# Fitting a helical minibinder to the HlyB ATPase

A binder for this site had to deal with a chemically mixed surface, where methionine, leucine, phenylalanine and proline lay among arginines and other polar groups. Burying nonpolar side chains can drive association, but burying a charge without a partner is costly.

The target was HlyB, a type I secretion system ATPase from Pseudomonas syringae group genomosp. 3, possibly represented here by a single domain.

Target sequence: MNDSEIGTQAPENAPRIDTGLASLVMLARFHQVAASPEQLAHEFGSPDQSLSQDSLLLAARKLGLKAKAAKTTTERLDRTPLPAIAADNNGGFFIIARLDQGKALIHDPLAQRPEVVTFEALQARWTGQLLLIRSEAGTPGESSREALQK

Starting binder, 66 residues: SKEYFREIKKFKKLLKKKGFDPDEQSFFIFMYLILQELYEKNKKKFYKSPEEILKIILEIVDEFKE

The predicted pose of the binder on its target:
Amino acid sequence: MNDSEIGTQAPENAPRIDTGLASLVMLARFHQVAASPEQLAHEFGSPDQSLSQDSLLLAARKLGLKAKAAKTTTERLDRTPLPAIAADNNGGFFIIARLDQGKALIHDPLAQRPEVVTFEALQARWTGQLLLIRSEAGTPGESSREALQK
Amino acid sequence: SKEYFREIKKFKKLLKKKGFDPDEQSFFIFMYLILQELYEKNKKKFYKSPEEILKIILEIVDEFKE
Repeated sequence: MNDSEIGTQAPENAPRIDTGLASLVMLARFHQVAASPEQLAHEFGSPDQSLSQDSLLLAARKLGLKAKAAKTTTERLDRTPLPAIAADNNGGFFIIARLDQGKALIHDPLAQRPEVVTFEALQARWTGQLLLIRSEAGTPGESSREALQK
Repeated sequence: SKEYFREIKKFKKLLKKKGFDPDEQSFFIFMYLILQELYEKNKKKFYKSPEEILKIILEIVDEFKE
């Protein structure tokens, strides 16, 4: 990988890992949808830049997933469908996978393992912005929507 | 690959045998995918035992109770 003087290489060994793209690919796999990180980066990315939130939403929809941005708080996360992609204060993204007992299980694509963090620690790194990613298959909500029209 | 698919099947069977409900099974499958990616990224040997994978997941889950 080329080095800092060219300024285009991922390696300055800050890993050139697009954490948003990596998180999206993981969510796609969870929903049993094929996703090529290279194709998504080529189609939705810009040279030398990670995908923006808007590009991640577009990419998810291209894969056939339902995707929506939401702003919320740790106190309201228990009402939020998980796993979901969370925007990090550092400009990257990570996954919030589960909540229990005032703690959250998260997975940062840069980390060496999933981590259990307190809500305080989560608040310190998380902007409150989520990308909600759902499968279109098995959308019982279509039936529920019809029932609500009664 | 087929090897990973077969291992996921074994893992799902273990989860059902242990009596986890569908929501827990779904979460543990997601954890399985995370762990598999981490091992591949770090060029570590893929876990071969559903019991080993479940043990790791349960250790992580136990951190919620501490």

All structures and binding outcomes below came from prediction, not experiment.

At the start, the binder's second helix lay against the target's helical M26, L27, R29 and F30 and extended across strand residues such as L105 and H107 to the loop bearing P114. Its third helix met the strands around K103 and V116. Each step changed binder residues in the current lead and was compared with that lead.

## 1. S1D

The binder's S1, in the N-terminal loop, had no lasting contact with the target. With aspartate there, computed binding stayed about level, and the starting design remained the lead.

D1 formed a salt bridge with target R29, while binder Y4 gained a hydrogen bond and nonpolar contact with R29, and binder F5 met target V33. An exposed ion pair on a mobile terminus may gain little over contact with water.

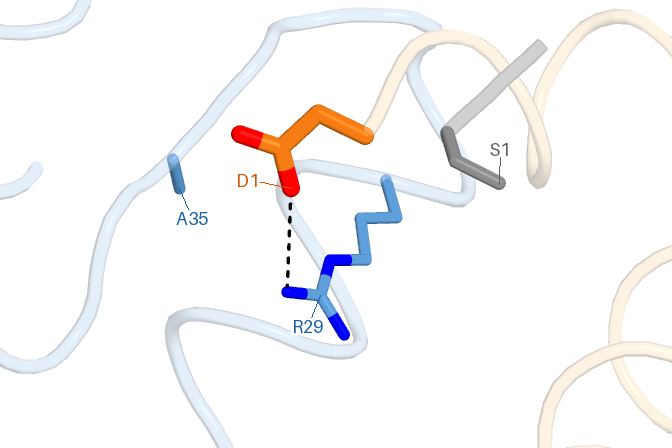
S1D near target R29 and A35, with the old binder overlaid on the new pose; the old side chain is gray, the new one orange and target residues blue. Dashes in these pictures mark polar contacts in a single prediction; the discussion ignores those that don't recur across predictions.

## 2. E52K

E52, in the binder's third helix, made no persistent target contact. Reversing its charge was expected to enhance affinity, and E52K entered the current lead.

K52 did not reach the target either, although binder Y4 now rested against target R29. The contacts left the gain largely unexplained; an indirect effect on the binder's helices or overall charge was possible.

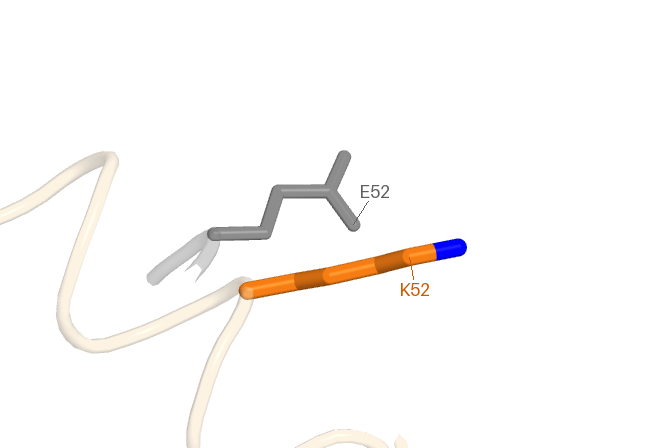
E52K, with no target residue near enough to be drawn.

## 3. S1D

In the lead carrying K52, S1 still lacked a regular partner. This time the aspartate variant underperformed in silico and was dropped.

D1 formed no salt bridge or other stable contact, and binder I29 picked up target F30. Nothing here clearly accounted for the decline, but the ion pair from step 1 was evidently not dependable.

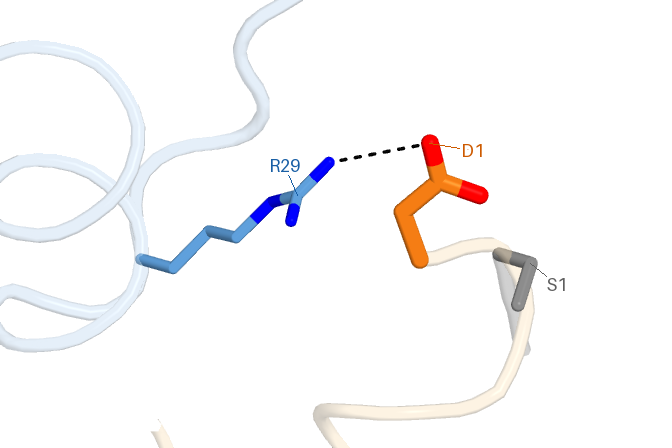
S1D beside target R29, with the old binder overlaid on the new pose.

## 4. M31L

M31, in the binder's second helix, lay against target L105 and P114. The leucine variant was predicted to bind more tightly and became the current lead.

L31 only grazed those two residues. Binder I29 gained contact with target F30, and binder L38 lost contact with target H107. Leucine favors helices and has fewer rotatable bonds than methionine, so it may have offered a cheaper fit to this nonpolar patch despite touching it less.

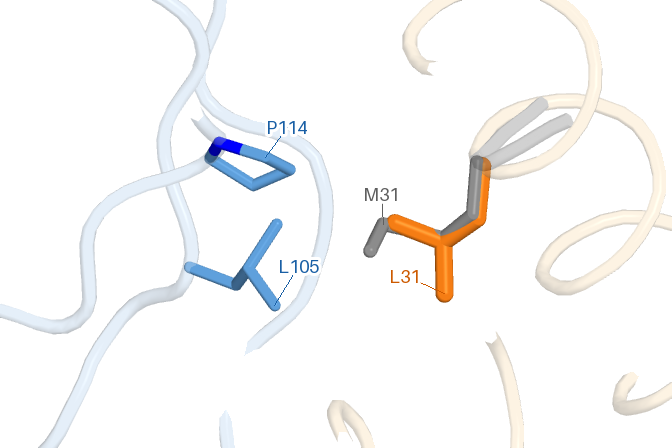
M31L with target L105 and P114.

## 5. F64L

F64, late in the binder's third helix, covered target R98, L99, D100, K103, A104, L105 and V116, and its backbone hydrogen-bonded to K103. With leucine in its place, computed binding went down sharply, and the change was rejected.

L64 had no settled contact and the binder moved, losing the D23 salt bridge to target R98, the L33 contact with target R29 and the E37 hydrogen bond to target H107. In this background, the smaller side chain apparently could not hold the helix against the strands.

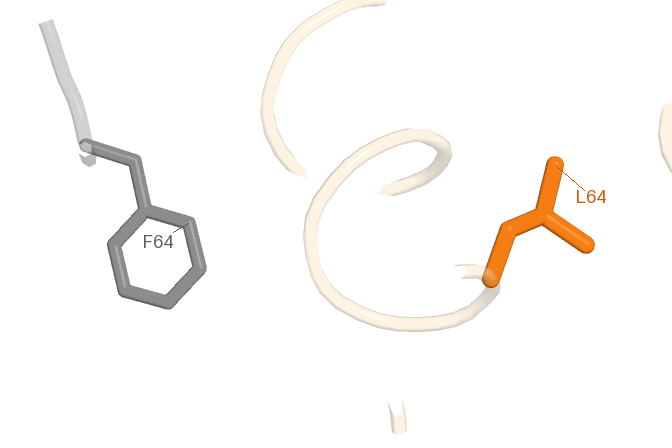
F64L, with the old binder overlaid on the new pose and no target residue within drawing range.

## 6. E37M

Binder E37, in the second helix, leaned on target M26 and hydrogen-bonded to target H107. Methionine was expected to reduce affinity greatly, so glutamate stayed.

M37 still touched M26, but the binder was repositioned. Its D23 lost the salt bridge to target R98, and its I29 and L33 left target F30 and R29, respectively. Glutamate offers both a short nonpolar stem and a charged tip, and methionine probably replaced only the stem's function.

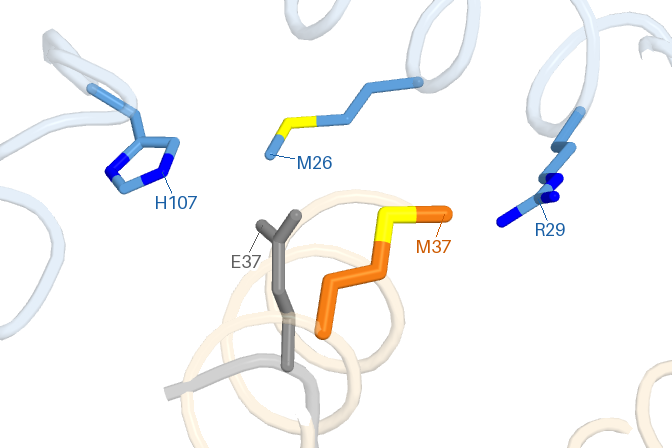
E37M among target M26, R29 and H107.

## 7. N42T

Binder N42, toward the end of the second helix, lightly contacted target Q112. The threonine variant underperformed badly in silico and was set aside.

T42 had no lasting partner, the binder sat differently, and its L33 lost target R29. Threonine is shorter and branches close to the backbone, so it may have suited neither the helix nor the distance to Q112. The penalty was nevertheless large for so light a contact.

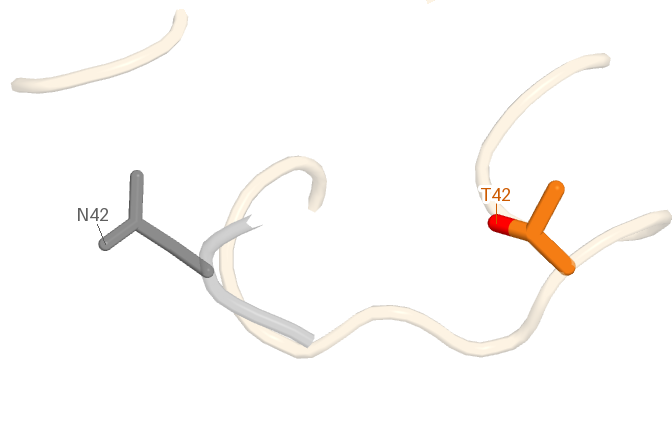
N42T, with the old binder overlaid on the new pose and no target residue close enough to show.

## 8. F30L + F64L

The binder's F30, in the second helix, sat among target M26, L27, F30, P83, I95 and A97. Its F64 still spanned target R98 to D100, K103 to L105, and V116. With both changed to leucine, computed binding went up, and the pair joined the current lead.

L30 retained target F30, P83 and A97. L64 kept all of phenylalanine's partners except L99, along with the backbone hydrogen bond to K103. Binder F5, L33 and L35 gained contacts with target V33, M26 and P114, respectively.

Since F64L alone had lowered predicted binding, its effect depended on position 30. Perhaps shrinking both side chains let the helices settle together in a way that shrinking only F64 did not. F30L was never tested alone, so the gain belonged to the pair.

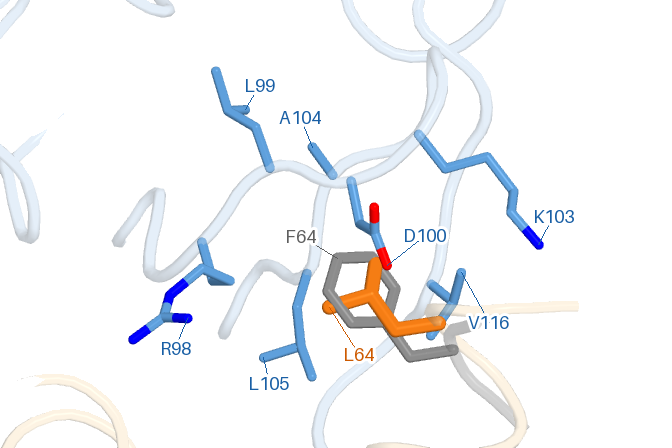
F64L from the double change, with target R98, L99, D100, K103, A104, L105 and V116.

## 9. Y4L + I29T

Binder Y4, in the first helix, lay along target R29, and binder I29, in the second, skimmed target F30. The double change left predicted affinity essentially unchanged and was not kept.

L4 maintained the R29 contact, whereas T29 had no regular partner. Binder I60 gained target P114, while binder F5 and L33 lost target V33 and M26. Neither the aromatic ring at 4 nor the light contact at 29 seemed essential, although opposing effects could have cancelled.

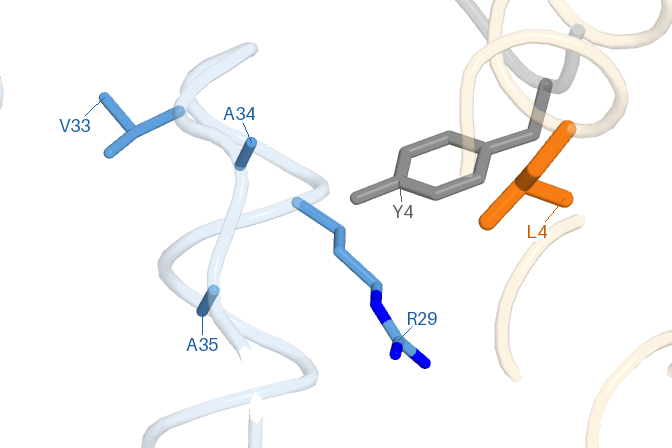
Y4L with target R29, V33, A34 and A35.

## 10. E37Y

In the current lead, binder E37 rested on target M26. The tyrosine variant was predicted to bind far more weakly and was discarded.

No reliable binding arrangement emerged, so new contacts could not be assigned. Like methionine, tyrosine removed the negative charge and added bulk, either of which might have been unwelcome here.

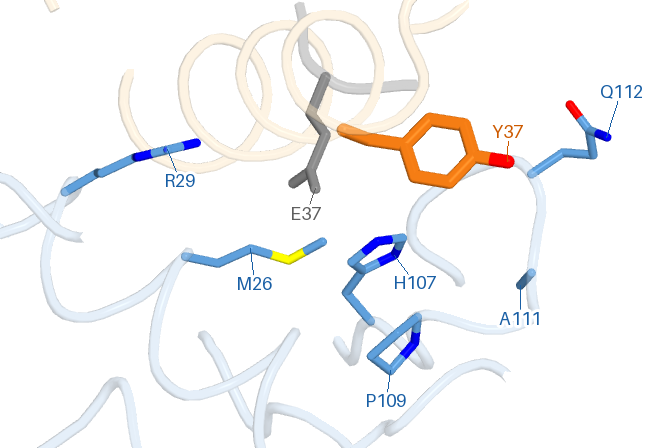
E37Y with target M26, R29, H107, P109, A111 and Q112.

## 11. K12R

K12, in the binder's first helix, made only glancing contact with target Q32. Arginine sent computed binding steeply down, leaving the lead as it was.

R12 found no consistent partner. Binder F5 lost target A34, and binder L64 lost its backbone hydrogen bond to target K103. The charge was conserved, and these contacts did not readily explain so large a drop.

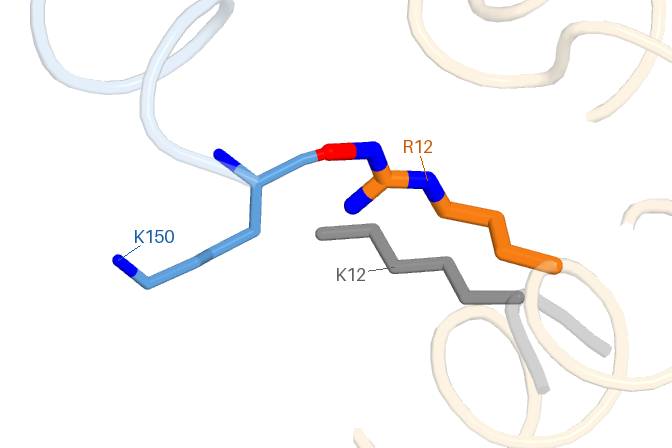
K12R near target K150, with the old binder overlaid on the new pose.

## 12. S1D

Binder S1 remained free of the target in the current lead. The aspartate variant performed about equally in silico and was not adopted.

D1 brushed target R29, and binder F5 lost target V33. Across three backgrounds, a negative charge at this terminus had brought no predicted benefit.

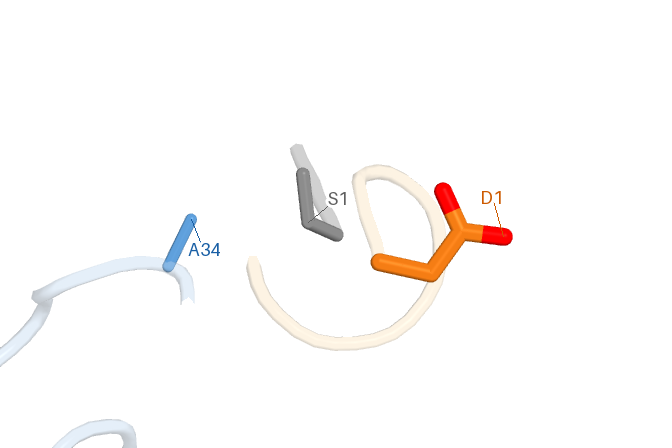
S1D beside target A34.

## 13. S26R

Binder S26, in the second helix, just reached target F30. Arginine was expected to leave affinity much the same, and the lead kept serine.

R26 lay against that ring and hydrogen-bonded to the backbone of target L82. Meanwhile, binder F5 and L33 lost target A34 and M26, and binder E63 lost its salt bridge to target R113. The local gains were plausibly offset by these losses.

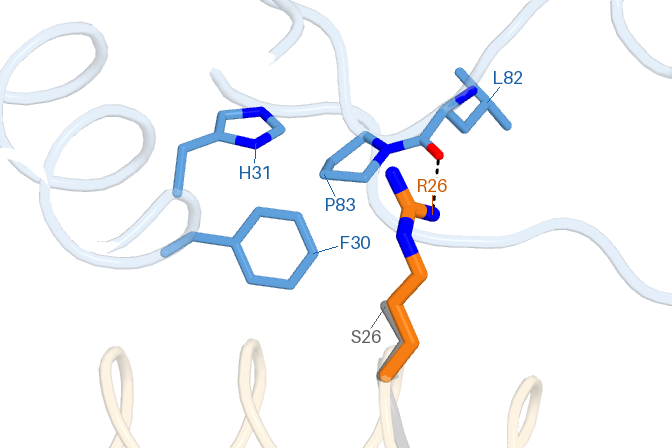
S26R with target F30, H31, L82 and P83.

## 14. K12R + N42K

Binder K12 lightly touched target Q32, and binder N42 hydrogen-bonded to target Q112. Together, the changes were expected to reduce affinity severely, and neither was retained.

The model could not place this binder with confidence. K12R alone had already caused a large predicted loss, so the contribution of N42K was unknown, though a positive charge near target R113 could have been unfavorable.

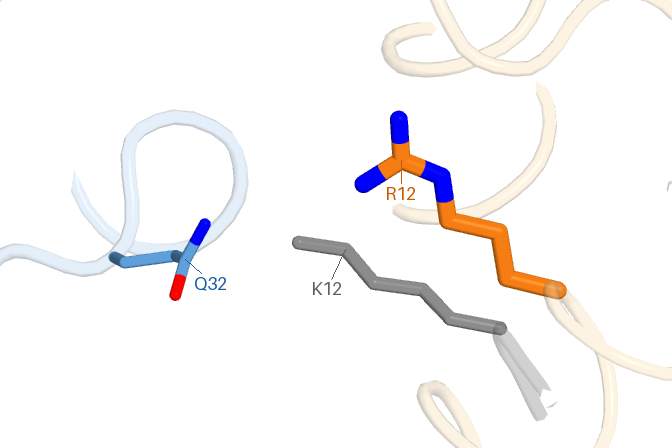
K12R near target Q32, with the variant overlaid on the earlier design's pose.

## 15. E37Y + K65L

Binder E37 contacted target M26, while binder K65, in the third helix, skirted target D100, Q101 and K103. This variant underperformed by a wide margin in silico and went no further.

Its position on the target was uncertain, as with E37Y alone. K65L thus did not rescue the tyrosine, and its own effect could not be separated.

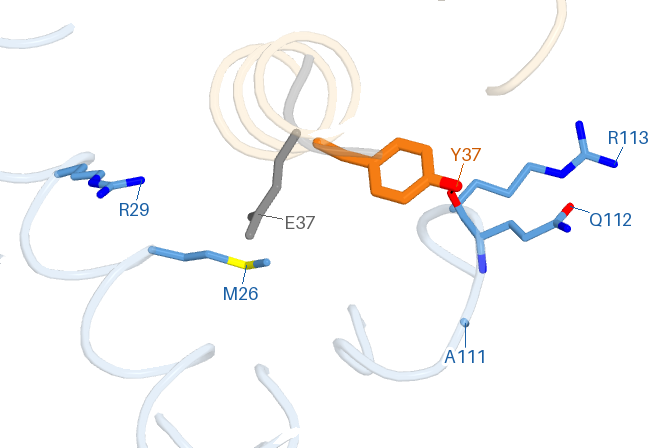
E37Y with target M26, R29, A111, Q112 and R113.

## 16. F5H

F5, in the binder's first helix, covered the target loop at Q32, V33 and A34. With histidine, the binder was predicted to bind much more weakly, so phenylalanine stayed.

H5 did not hold the loop, and the binder was displaced. Its D23 lost the salt bridge to target R98, and its L33 left target M26 and R29. The smaller, more polar ring was probably a poor match for valine and alanine.

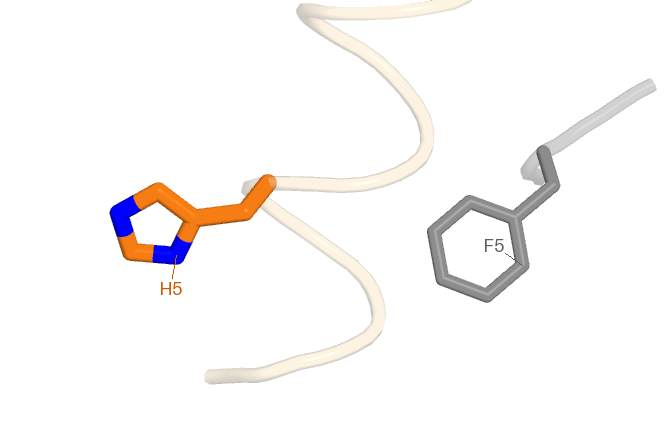
F5H, with the old binder overlaid on the new pose and no target residue near enough to appear.

## 17. D23K

Binder D23, early in the second helix, held target R98 through a salt bridge and a backbone hydrogen bond. Computed binding went down heavily with lysine, and the change was rejected.

K23 made no stable contact, and the binder changed position. Its L33 and L35 lost target M26 and P114, and its K41 lost a hydrogen bond to the target P109 backbone. Turning attraction to R98 into repulsion likely unseated the helix.

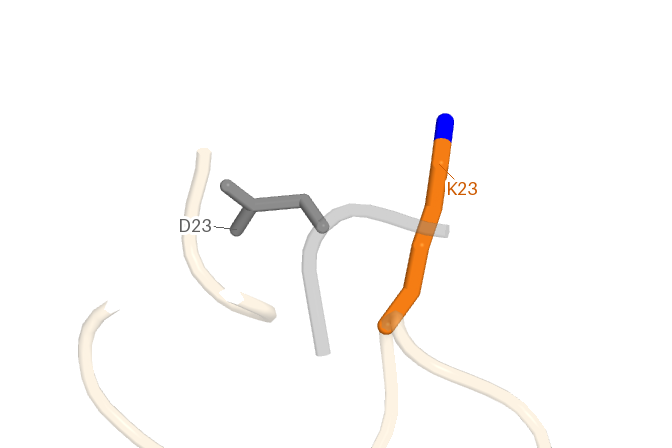
D23K, with the old binder overlaid on the new pose and no target residue in drawing range.

## 18. S26T + L31Y

In the binder's second helix, S26 grazed target F30 and L31 rested on target L105. The pair was expected to reduce affinity substantially and was not carried forward.

T26 lay against target F30, and Y31 met target P114 instead of L105. As the binder moved, its D23, L35 and L38 lost their links to target R98, P114 and R113, respectively. Tyrosine may have crowded the interface, but neither change was tested alone.

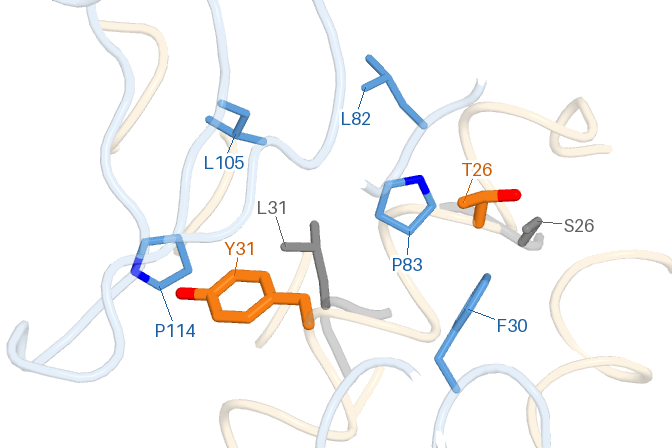
S26T + L31Y with target F30, L82, P83, L105 and P114.

## 19. L38F

L38, in the binder's second helix, nestled among target H107, Q112 and R113. The phenylalanine variant was predicted to bind far more weakly, and the lead kept leucine.

F38 had no lasting contact. The binder adopted another position, in which its L31, L33 and L35 lost target L105, M26 and P114, respectively. The rigid ring probably did not fit the space that leucine occupied.

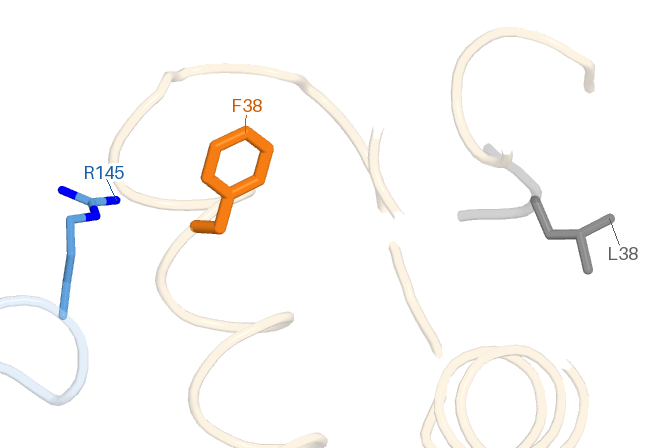
L38F near target R145, with the old binder overlaid on the new pose.

## The resulting design

The best design was the lead from step 8, carrying F30L + M31L + E52K + F64L. It far outperformed the start in silico, and its interface was predicted with confidence.

Final binder: SKEYFREIKKFKKLLKKKGFDPDEQSFFILLYLILQELYEKNKKKFYKSPEKILKIILEIVDELKE

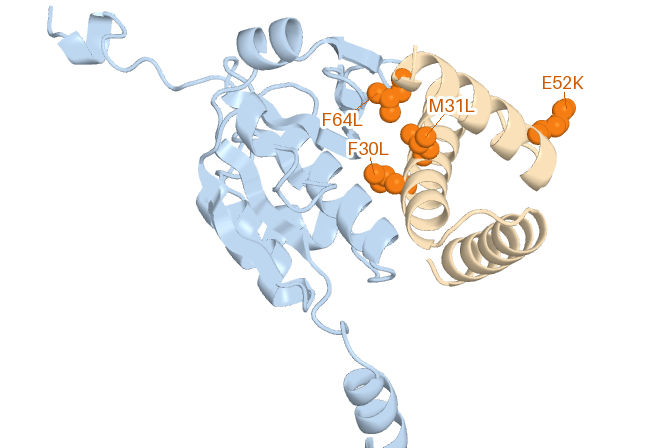
The whole final complex, with the target pale blue, the binder pale orange and side chains that differ from the start as orange spheres.

## What the predictions favored

The predictions favored a largely aliphatic second helix. Binder L30 met target F30, P83 and A97; L31, L33, I34 and L35 covered target L105, M26 and P114; and L38 fitted beside target H107, Q112 and R113. From the third helix, I60 and L64 covered the strands, although leucine at 64 was favored only together with leucine at 30. Binder phenylalanines lay at 5, on the target's Q32 to A34 loop, and at 27, on target R98 and L105, though 27 was never varied.

Around this core, the models favored aspartate at binder 23 for target R98, glutamate at 37 beside target M26, and asparagine at 42 for target Q112. Binder K41 bonded to the target P109 backbone and E63 paired with target R113, though neither was tested. Lysine was preferred at binder 12 and 52, for unclear reasons.

The changes to avoid were a large ring at binder 37 or 38, methionine at 37, histidine at 5, arginine at 12, a positive charge at 23, threonine at 42 and the S26T + L31Y pair. Extra polar contacts from positions 1 and 26 brought no predicted gain. The models favored side chains that kept the whole binder seated over those that merely added a local contact.